# Binder substitutions against the glycine cleavage system transcriptional repressor

An arginine projects from a strand of the target, the bacterial glycine cleavage system transcriptional repressor, placing a positive charge beside a patch of valine and isoleucine. A three-helix minibinder of 69 residues is modelled across this surface. All structures and changes in binding here are predicted, not measured.

Target sequence: MQHLVLTVIAPDQPGLVERVAQCIAAHGGNWLESRMSRMAGQFAGILRVAVPAEGYDELVEGLQGLADQGIRVLLAESGIEPSCNWKPIHLDLVGNDRPGIVRDITRLLAEHGVNLERLTTEVLPAPMSSEPLFHAEAVLAVPLTLPLEQLQQRLEALADDLMVELNFHSGE

Starting binder: SREEVEEAFKLAAKNFGLTEDLGEKAFKFYLEVLGDKLSDGEMIELAYIVMQAYKEFYRRAEEEEEESQ

Here is the predicted structure of the unmutated complex.
């Protein structure tokens, strides 16, 4: 069995998921999981599909052929970089919502070679305030060679500049 | 701006341990298909959702292919 990870984008319309599923099944594929979003009348998602090795090329061609039905597909080879040894560090962040919080935090992480294992964000109504709250939870993959105190100091300084509260712990 | 969207896709790919090539290909594809339909803010949000999903699904694909050998 080989696996495909692919992007699907199309106008949000009845039968869209069925057409993709039928294409996969017709070529011997198995739809394993997906993560889909609807945004501005568009349906966009990431899919993981399993297919026997002998059917792989035909499935790829079939998926790309969905363009005739307005269903756009991006197929890319695995893009995971080799990773070093790392440990998980948990980050929790809350503050008044403003543009660029995620960008600034993630840019700092990238500068130190710290990857994200998970990131969730949300904007919530603030109690006793006219401004919405931004909340993020992340699991950081911190290289074992990186001095954690250095990373923490840089993140706390950035949090002060962004006027957000930051909690930083190694988990349990 | 378009430059901010491009940066977001490349940065998100890097943040999730994905290659720069994947980030660039995804940026070009999403811009081509959705660039005139979504705001820059929506595109930037989508970059992070997409790259996190790519990381999770590629990781699972590698694990399951190893198990089936």
């Amino acid at each position: 069995m080989q696996h495909l990870v692919l992007t699907v984008i199309a106008p949000d319309q009845p039968g869209l998921v069925e057409r993709v599923a039928q294409c996969i099944a017709a070529h011997g594929g198995n739809w394993l999981e997906s993560r889909m979003s609807r945004m501005a009348g568009q349906f966009a998602g990431i899919l993981r599909v399993a297919v026997p090795a002998e059917g792989y090329d035909e499935l790829v061609e079939g998926l790309q052929g969905l363009a005739d039905q307005g269903i756009r597909v991006l197929l890319a080879e695995s893009g995971i970089e080799p990773s070093c040894n790392w440990k998980p560090i948990h980050l929790d962040l809350v503050g008044n919502d403003r543009p660029g919080i995620v960008r600034d935090i993630t840019r700092l992480l990238a500068e130190h070679g710290v990857n994200l294992e998970r990131l969730t964000t949300e904007v919530l109504p603030a109690p006793m305030s006219s401004e919405p709250l931004f909340h993020a939870e992340a699991v950081l993959a911190v290289p074992l060679t990186l001095p954690l105190e250095q990373l923490q100091q840089r993140l706390e300084a950035l949090a002060d500049d962004l006027m957000v509260e930051l909690n930083f712990h190694s988990g349990e | 701006s378009r430059e901010e969207v491009e940066e977001a896709f490349k940065l998100a790919a890097k943040n999730f341990g994905l290659t720069e090539d994947l980030g660039e290909k995804a940026f070009k594809f999403y811009l081509e298909v959705l660039g005139d339909k979504l705001s820059d803010g929506e595109m930037i949000e989508l970059a992070y959702i997409v790259m996190q999903a790519y990381k999770e699904f590629y990781r699972r694909a590698e694990e399951e292919e190893e198990e089936s050998q």

Substitutions are in the binder, and the residues they contact belong to the target. Each round starts from the working design, the best so far, and only a predicted gain is carried forward.

1. What follows from p.Asn15Phe/p.Leu18Tyr/p.Phe57Tyr/p.Glu62Asp? Asn15 hydrogen-bonds to target Thr106, Leu18 grazes Ile80, Phe57 lies against Val5 and Ile46, and Glu62 hydrogen-bonds to Ser78. Result: A large predicted loss. Phe15 and Asp62 give up those hydrogen bonds, which may outweigh Tyr18's added packing and Tyr57's new bond to the Arg35 backbone.

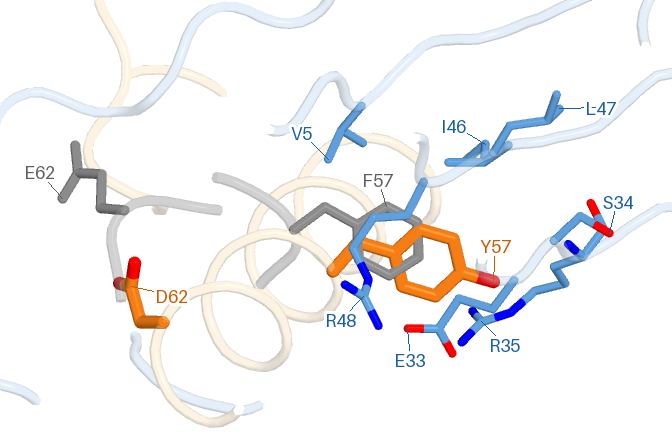
The p.Phe57Tyr/p.Glu62Asp substitutions, with old side chains gray, new ones orange, and target residues including Val5, Arg35 and Ile46 blue. Each close-up shows one of several predicted models, with close polar atoms joined by dashes; some don't hold up in repeat predictions, and the text doesn't count them.

2. How does p.Thr19Ser/p.Lys25Glu/p.Ala26Ser/p.Glu62Arg fare? Thr19 shares a backbone hydrogen bond with target Gly79, Lys25 and Ala26 skim Leu74, and Glu62 bonds to Ser78. Result: The set is predicted to be tolerated, without gain. Ser19 keeps the backbone bond, Glu25 meets Leu74, and Arg62 rests on Ile80, perhaps offsetting the lost Ser78 bond.

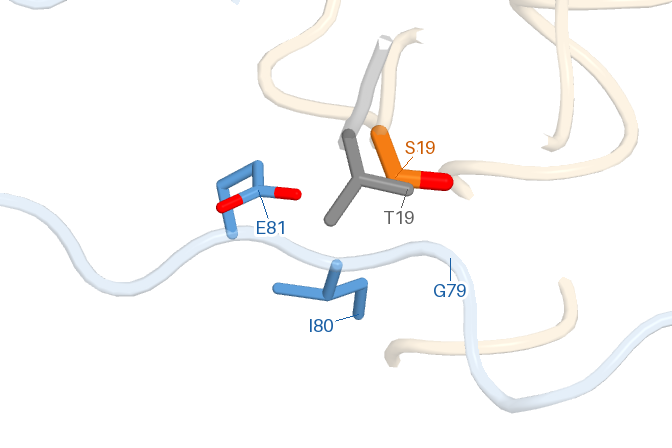
The p.Thr19Ser substitution beside target Gly79, Ile80 and Glu81.

3. What does p.Asn15Gly/p.Thr19His/p.Lys37Leu/p.Phe57Glu do? The outgoing residues contact target Thr106, Gly79, Gln42 and the Val5–Ile46 patch, respectively. Result: The design is less likely to bind, by the model. Glu57 forms salt bridges with Arg35 and Arg48 but leaves Ile46 and sits near negatively charged Glu33, while Gly15 loses Thr106. These costs probably exceed the benefit of the new polar contacts.

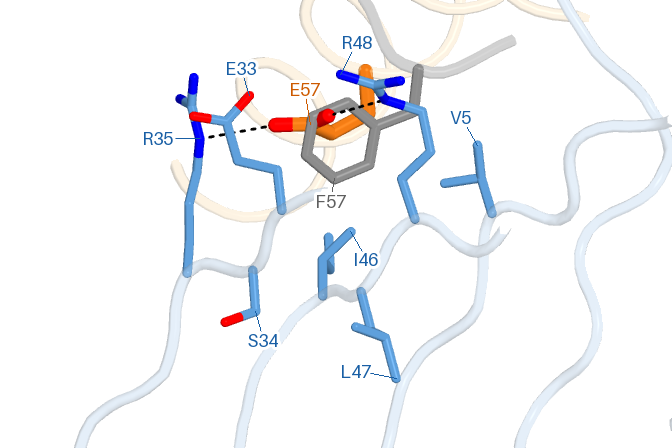
The p.Phe57Glu substitution among target Glu33, Arg35 and Arg48.

4. What comes of p.Leu18Trp/p.Ile49Phe/p.Ala53Gly/p.Glu65Lys? Leu18 and Ile49 hardly reach the target, Ala53 touches its Arg35 and Ile46, and Glu65 hydrogen-bonds to its His3 backbone. Result: The combination is predicted to be damaging. Both new rings find packing partners, but Gly53 loses most of its contact and Lys65 releases His3. Glycine may also weaken the binder's third helix.

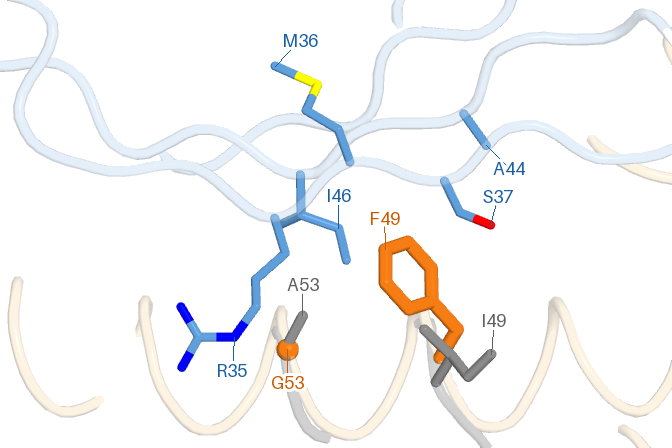
The p.Ile49Phe/p.Ala53Gly pair near target Arg35, Ser37 and Ile46.

5. How does the complex respond to p.Phe29Leu/p.Phe57Leu? Phe29 covers target Thr7, Ile9 and Arg72 through Leu74, while Phe57 covers Val5, Ile46 and their neighbours. Result: Predicted binding is about unchanged. Leu29 loses Val73 and Leu74, and Leu57 loses Ser34, but both apparently preserve enough hydrophobic packing.

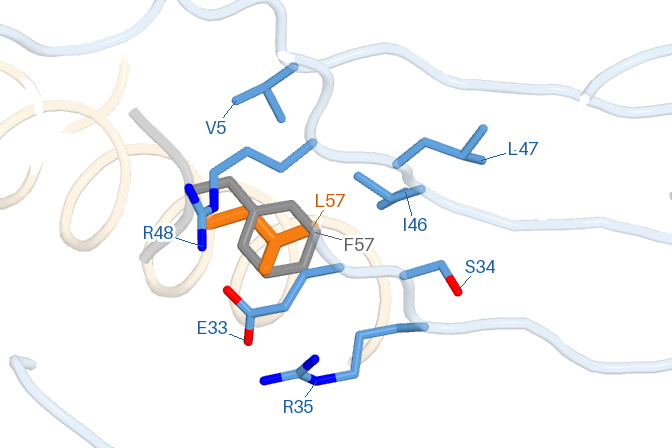
The p.Phe57Leu substitution against target Val5, Ile46 and Arg48.

6. What is the effect of p.Leu38Phe/p.Tyr58Phe? Leu38, in a loop, touches target Met39 and Ala40, and Tyr58 hydrogen-bonds to the backbone of Ala76 and Glu77. Result: The pair is predicted to be neutral. Phe38 keeps the same partners, and Phe58 still lies against Val5 and Ile80, suggesting that the tyrosine hydroxyl is dispensable.

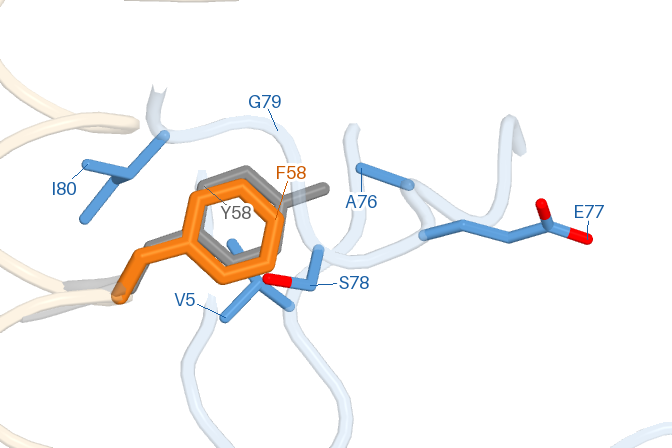
The p.Tyr58Phe substitution with target Val5, Ala76, Glu77 and Ile80.

7. Where does p.Phe16Leu/p.Arg60Ala lead? Phe16 leans on target Leu116, and Arg60 forms a salt bridge with Glu33 while lying near the like-charged Arg35. Result: It is predicted to destabilize the complex. The Leu116 contact and the salt bridge both disappear, and the binder's first helix loses contacts with target Thr106 and Arg107. Either substitution could be responsible.

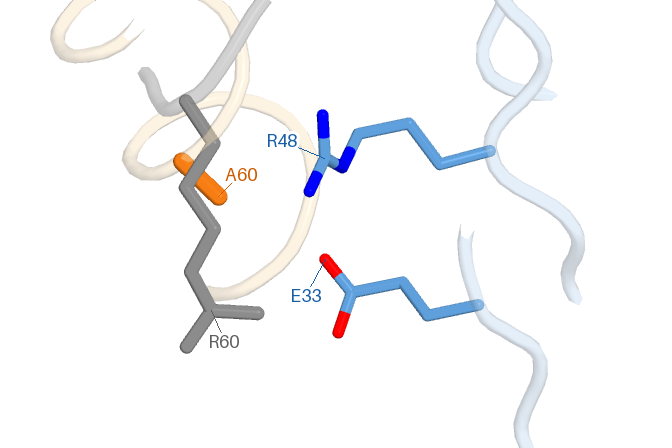
The p.Arg60Ala substitution beside target Glu33 and Arg48.

8. What happens with p.Asn15Leu/p.Phe16Leu? In the first helix, Asn15 hydrogen-bonds to both the side chain and backbone of target Thr106, and Phe16 touches Leu116. Result: A predicted loss. Leu15 packs against Thr106 but has no polar side chain to bond with it, and Leu16 scarcely reaches Leu116. Together these probably loosen the helix's hold.

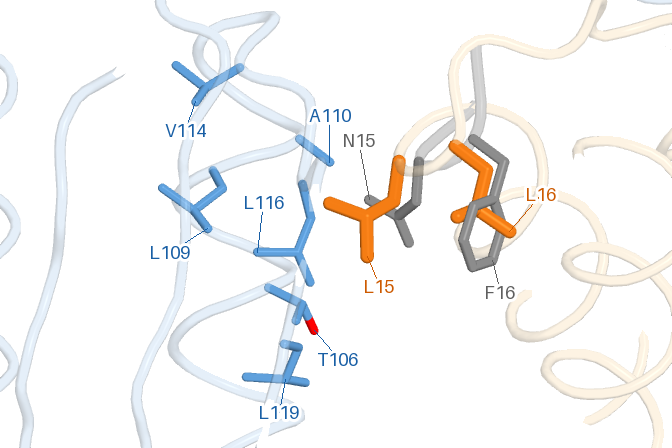
The p.Asn15Leu/p.Phe16Leu pair facing target Thr106, Leu109 and Leu116.

9. How does p.Gly17Asn/p.Lys55Phe fare? Gly17, in a loop, shares a backbone hydrogen bond with target Glu81, and Lys55 forms a salt bridge with Glu117. Result: The pair is predicted to be advantageous and enters the working design. Asn17 adds another bond to the Glu81 backbone and touches Asn115, while Phe55 lies against Ile80 and Glu117. A firmer hold on the target's Ile80–Glu81 loop may more than repay the lost salt bridge.

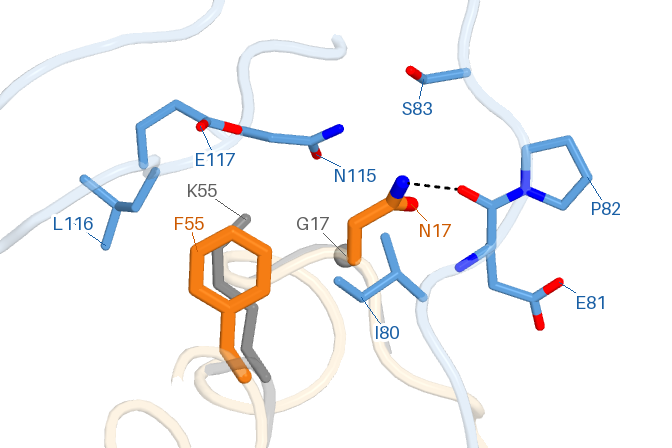
The p.Gly17Asn/p.Lys55Phe pair with target Ile80, Glu81, Asn115 and Glu117.

10. What does p.Leu11Ile/p.Phe57Tyr do? Leu11 rests on target Thr106 and Arg107, and Phe57 on the Val5–Ile46 patch. Result: Binding is less likely, by the model. Both residues keep their partners, and Tyr57 adds bonds to the Ser34 and Arg35 backbone, so these contacts do not explain the loss. Elsewhere, binder Thr19 lets go of target Ser78.

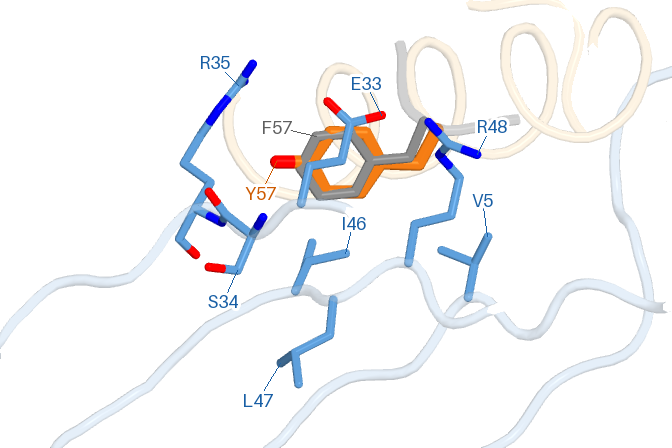
The p.Phe57Tyr substitution near target Ser34, Arg35 and Ile46.

11. What follows from p.Phe57Val/p.Glu62Val? Phe57 spans the target's strands from Val5 to Glu33, whereas Glu62 now only brushes Ile80. Result: The pair is predicted to be damaging. Val57 no longer reaches Glu33, Ser34 or Leu47, and Val62 has no lasting contact. Valine's short reach and poor fit in helices are plausible causes.

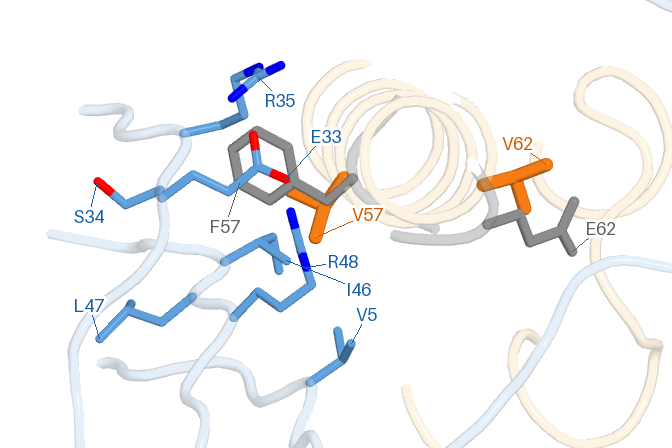
The p.Phe57Val/p.Glu62Val pair with target Val5, Ile46 and Arg48.

12. What comes of p.Phe29Leu/p.Tyr58Ser? Phe29 covers target Thr7, Ile9 and Arg72 through Leu74, while Tyr58 touches Val5 and Ile80 and bonds to the Ser78 backbone. Result: A predicted gain, and both are kept. Leu29 retains only Ile9 and Arg72, and Ser58 only Ile80, but binder Leu22 now meets target Leu74 and Ala76. The smaller side chains may let the helices settle more favorably.

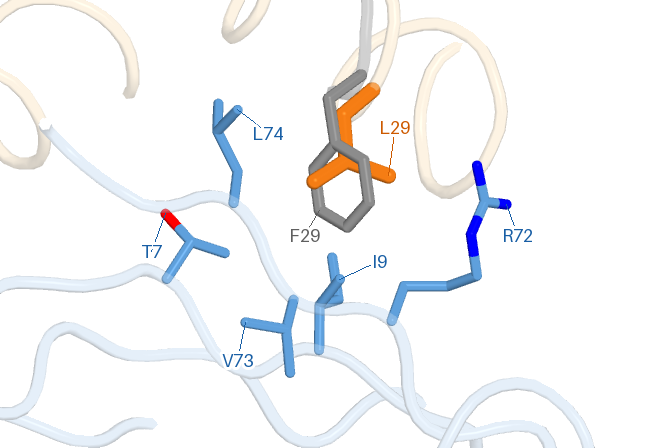
The p.Phe29Leu substitution beside target Thr7, Ile9 and Arg72.

13. What is the effect of p.Lys25Gln/p.Phe57Leu? Lys25 now lies against target Leu74, and Phe57's contacts include Ser34 and Arg35. Result: The pair is predicted to destabilize the complex. Gln25 keeps Leu74, while Leu57 again loses Ser34. Since Leu57 is tolerated in round 5, the cause may be the glutamine or the altered surroundings.

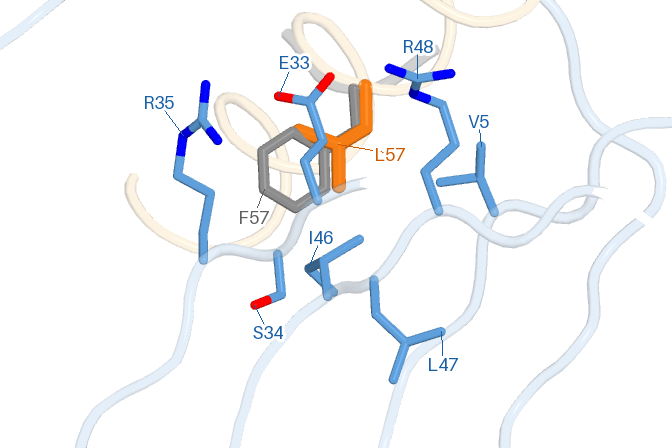
The p.Phe57Leu substitution among target Val5, Ser34, Arg35 and Ile46.

14. Where does p.Glu32Asn/p.Lys37Glu/p.Tyr54Phe/p.Phe57Ile lead? Glu32 pairs with target Arg72, Lys37 touches Ala40, Tyr54 hydrogen-bonds to Thr7 and the Leu74 backbone, and Phe57 covers the Val5–Ile46 patch. Result: The design is far less likely to bind, by the model. Glu37 keeps Ala40, but Asn32 loses the salt bridge, Phe54 lacks the bonding hydroxyl, and Ile57 covers less surface. The losses probably add up.

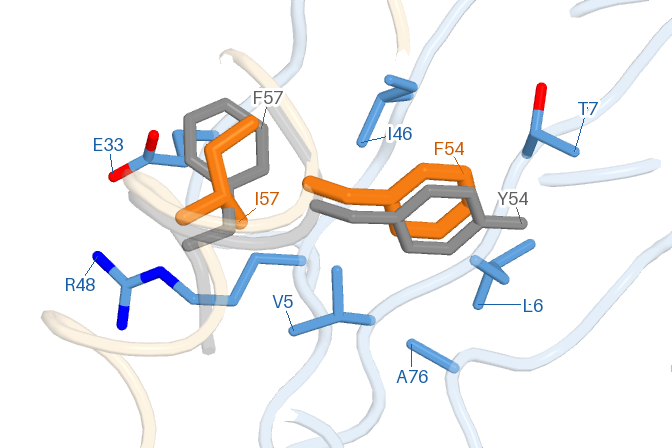
The p.Tyr54Phe/p.Phe57Ile pair against target Val5, Thr7 and Ile46.

15. What happens with p.Asn17Arg/p.Leu34Phe/p.Ala53Asp/p.Ser58Leu? Asn17 bonds to target Glu81, Leu34 touches Ile9, Met39 and Gln42, Ala53 meets Arg35 and Ile46, and Ser58 touches Ile80. Result: The set is predicted to stabilize the complex and is kept. Arg17 retains the Glu81 bonds and forms a salt bridge with Glu117, as Asp53 does with Arg35. Phe34 extends to Ala40 and Ala44, and Leu58 to Val5 and Ala76. Charge pairing and fuller packing may both contribute.

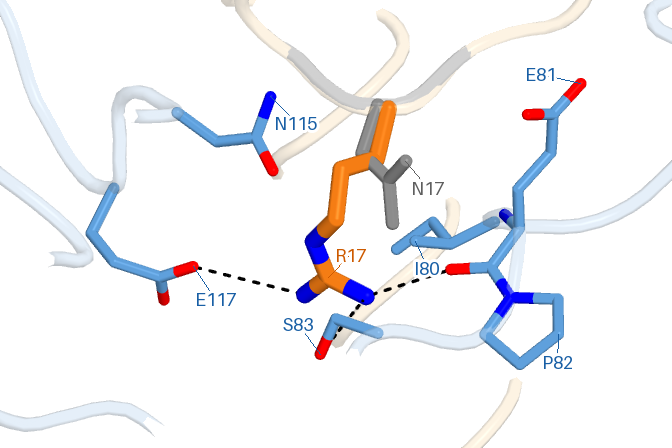
The p.Asn17Arg substitution with target Glu81, Ser83, Asn115 and Glu117.

The best design combines rounds 9, 12 and 15, giving p.Gly17Arg/p.Phe29Leu/p.Leu34Phe/p.Ala53Asp/p.Lys55Phe/p.Tyr58Leu. It shows a large predicted gain over the start, with a confidently modelled interface.

Final binder: SREEVEEAFKLAAKNFRLTEDLGEKAFKLYLEVFGDKLSDGEMIELAYIVMQDYFEFLRRAEEEEEESQ

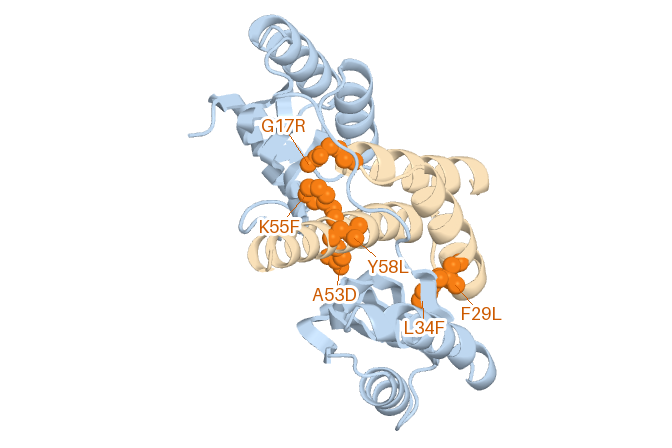
The whole final complex, with the target pale blue, the binder pale orange, and side chains that differ from the start as orange spheres.

What does this target want from a binder? Every round combines substitutions, so preferences at single positions are inferences. Over the target's strands, the predictions favor hydrophobic packing from binder Phe57, Phe34, Leu29 and Leu58, with Tyr54 offering a hydroxyl to target Thr7. Near target Thr106 and Leu116, they favor a hydrogen-bonding Asn15 and an aromatic Phe16 on the binder, and they favor binder Phe55 against target Ile80. They also favor complementary charges, with binder Arg17, Glu32, Asp53 and Arg60 facing target Glu117, Arg72, Arg35 and Glu33, respectively.

The predictions disfavor combinations that remove side-chain hydrogen bonds at binder positions 15 or 54, shrink Phe16, put glycine at 53, or break the salt bridges at 32 or 60. No round that replaces binder Phe57 brings a predicted gain, and only leucine is ever tolerated there.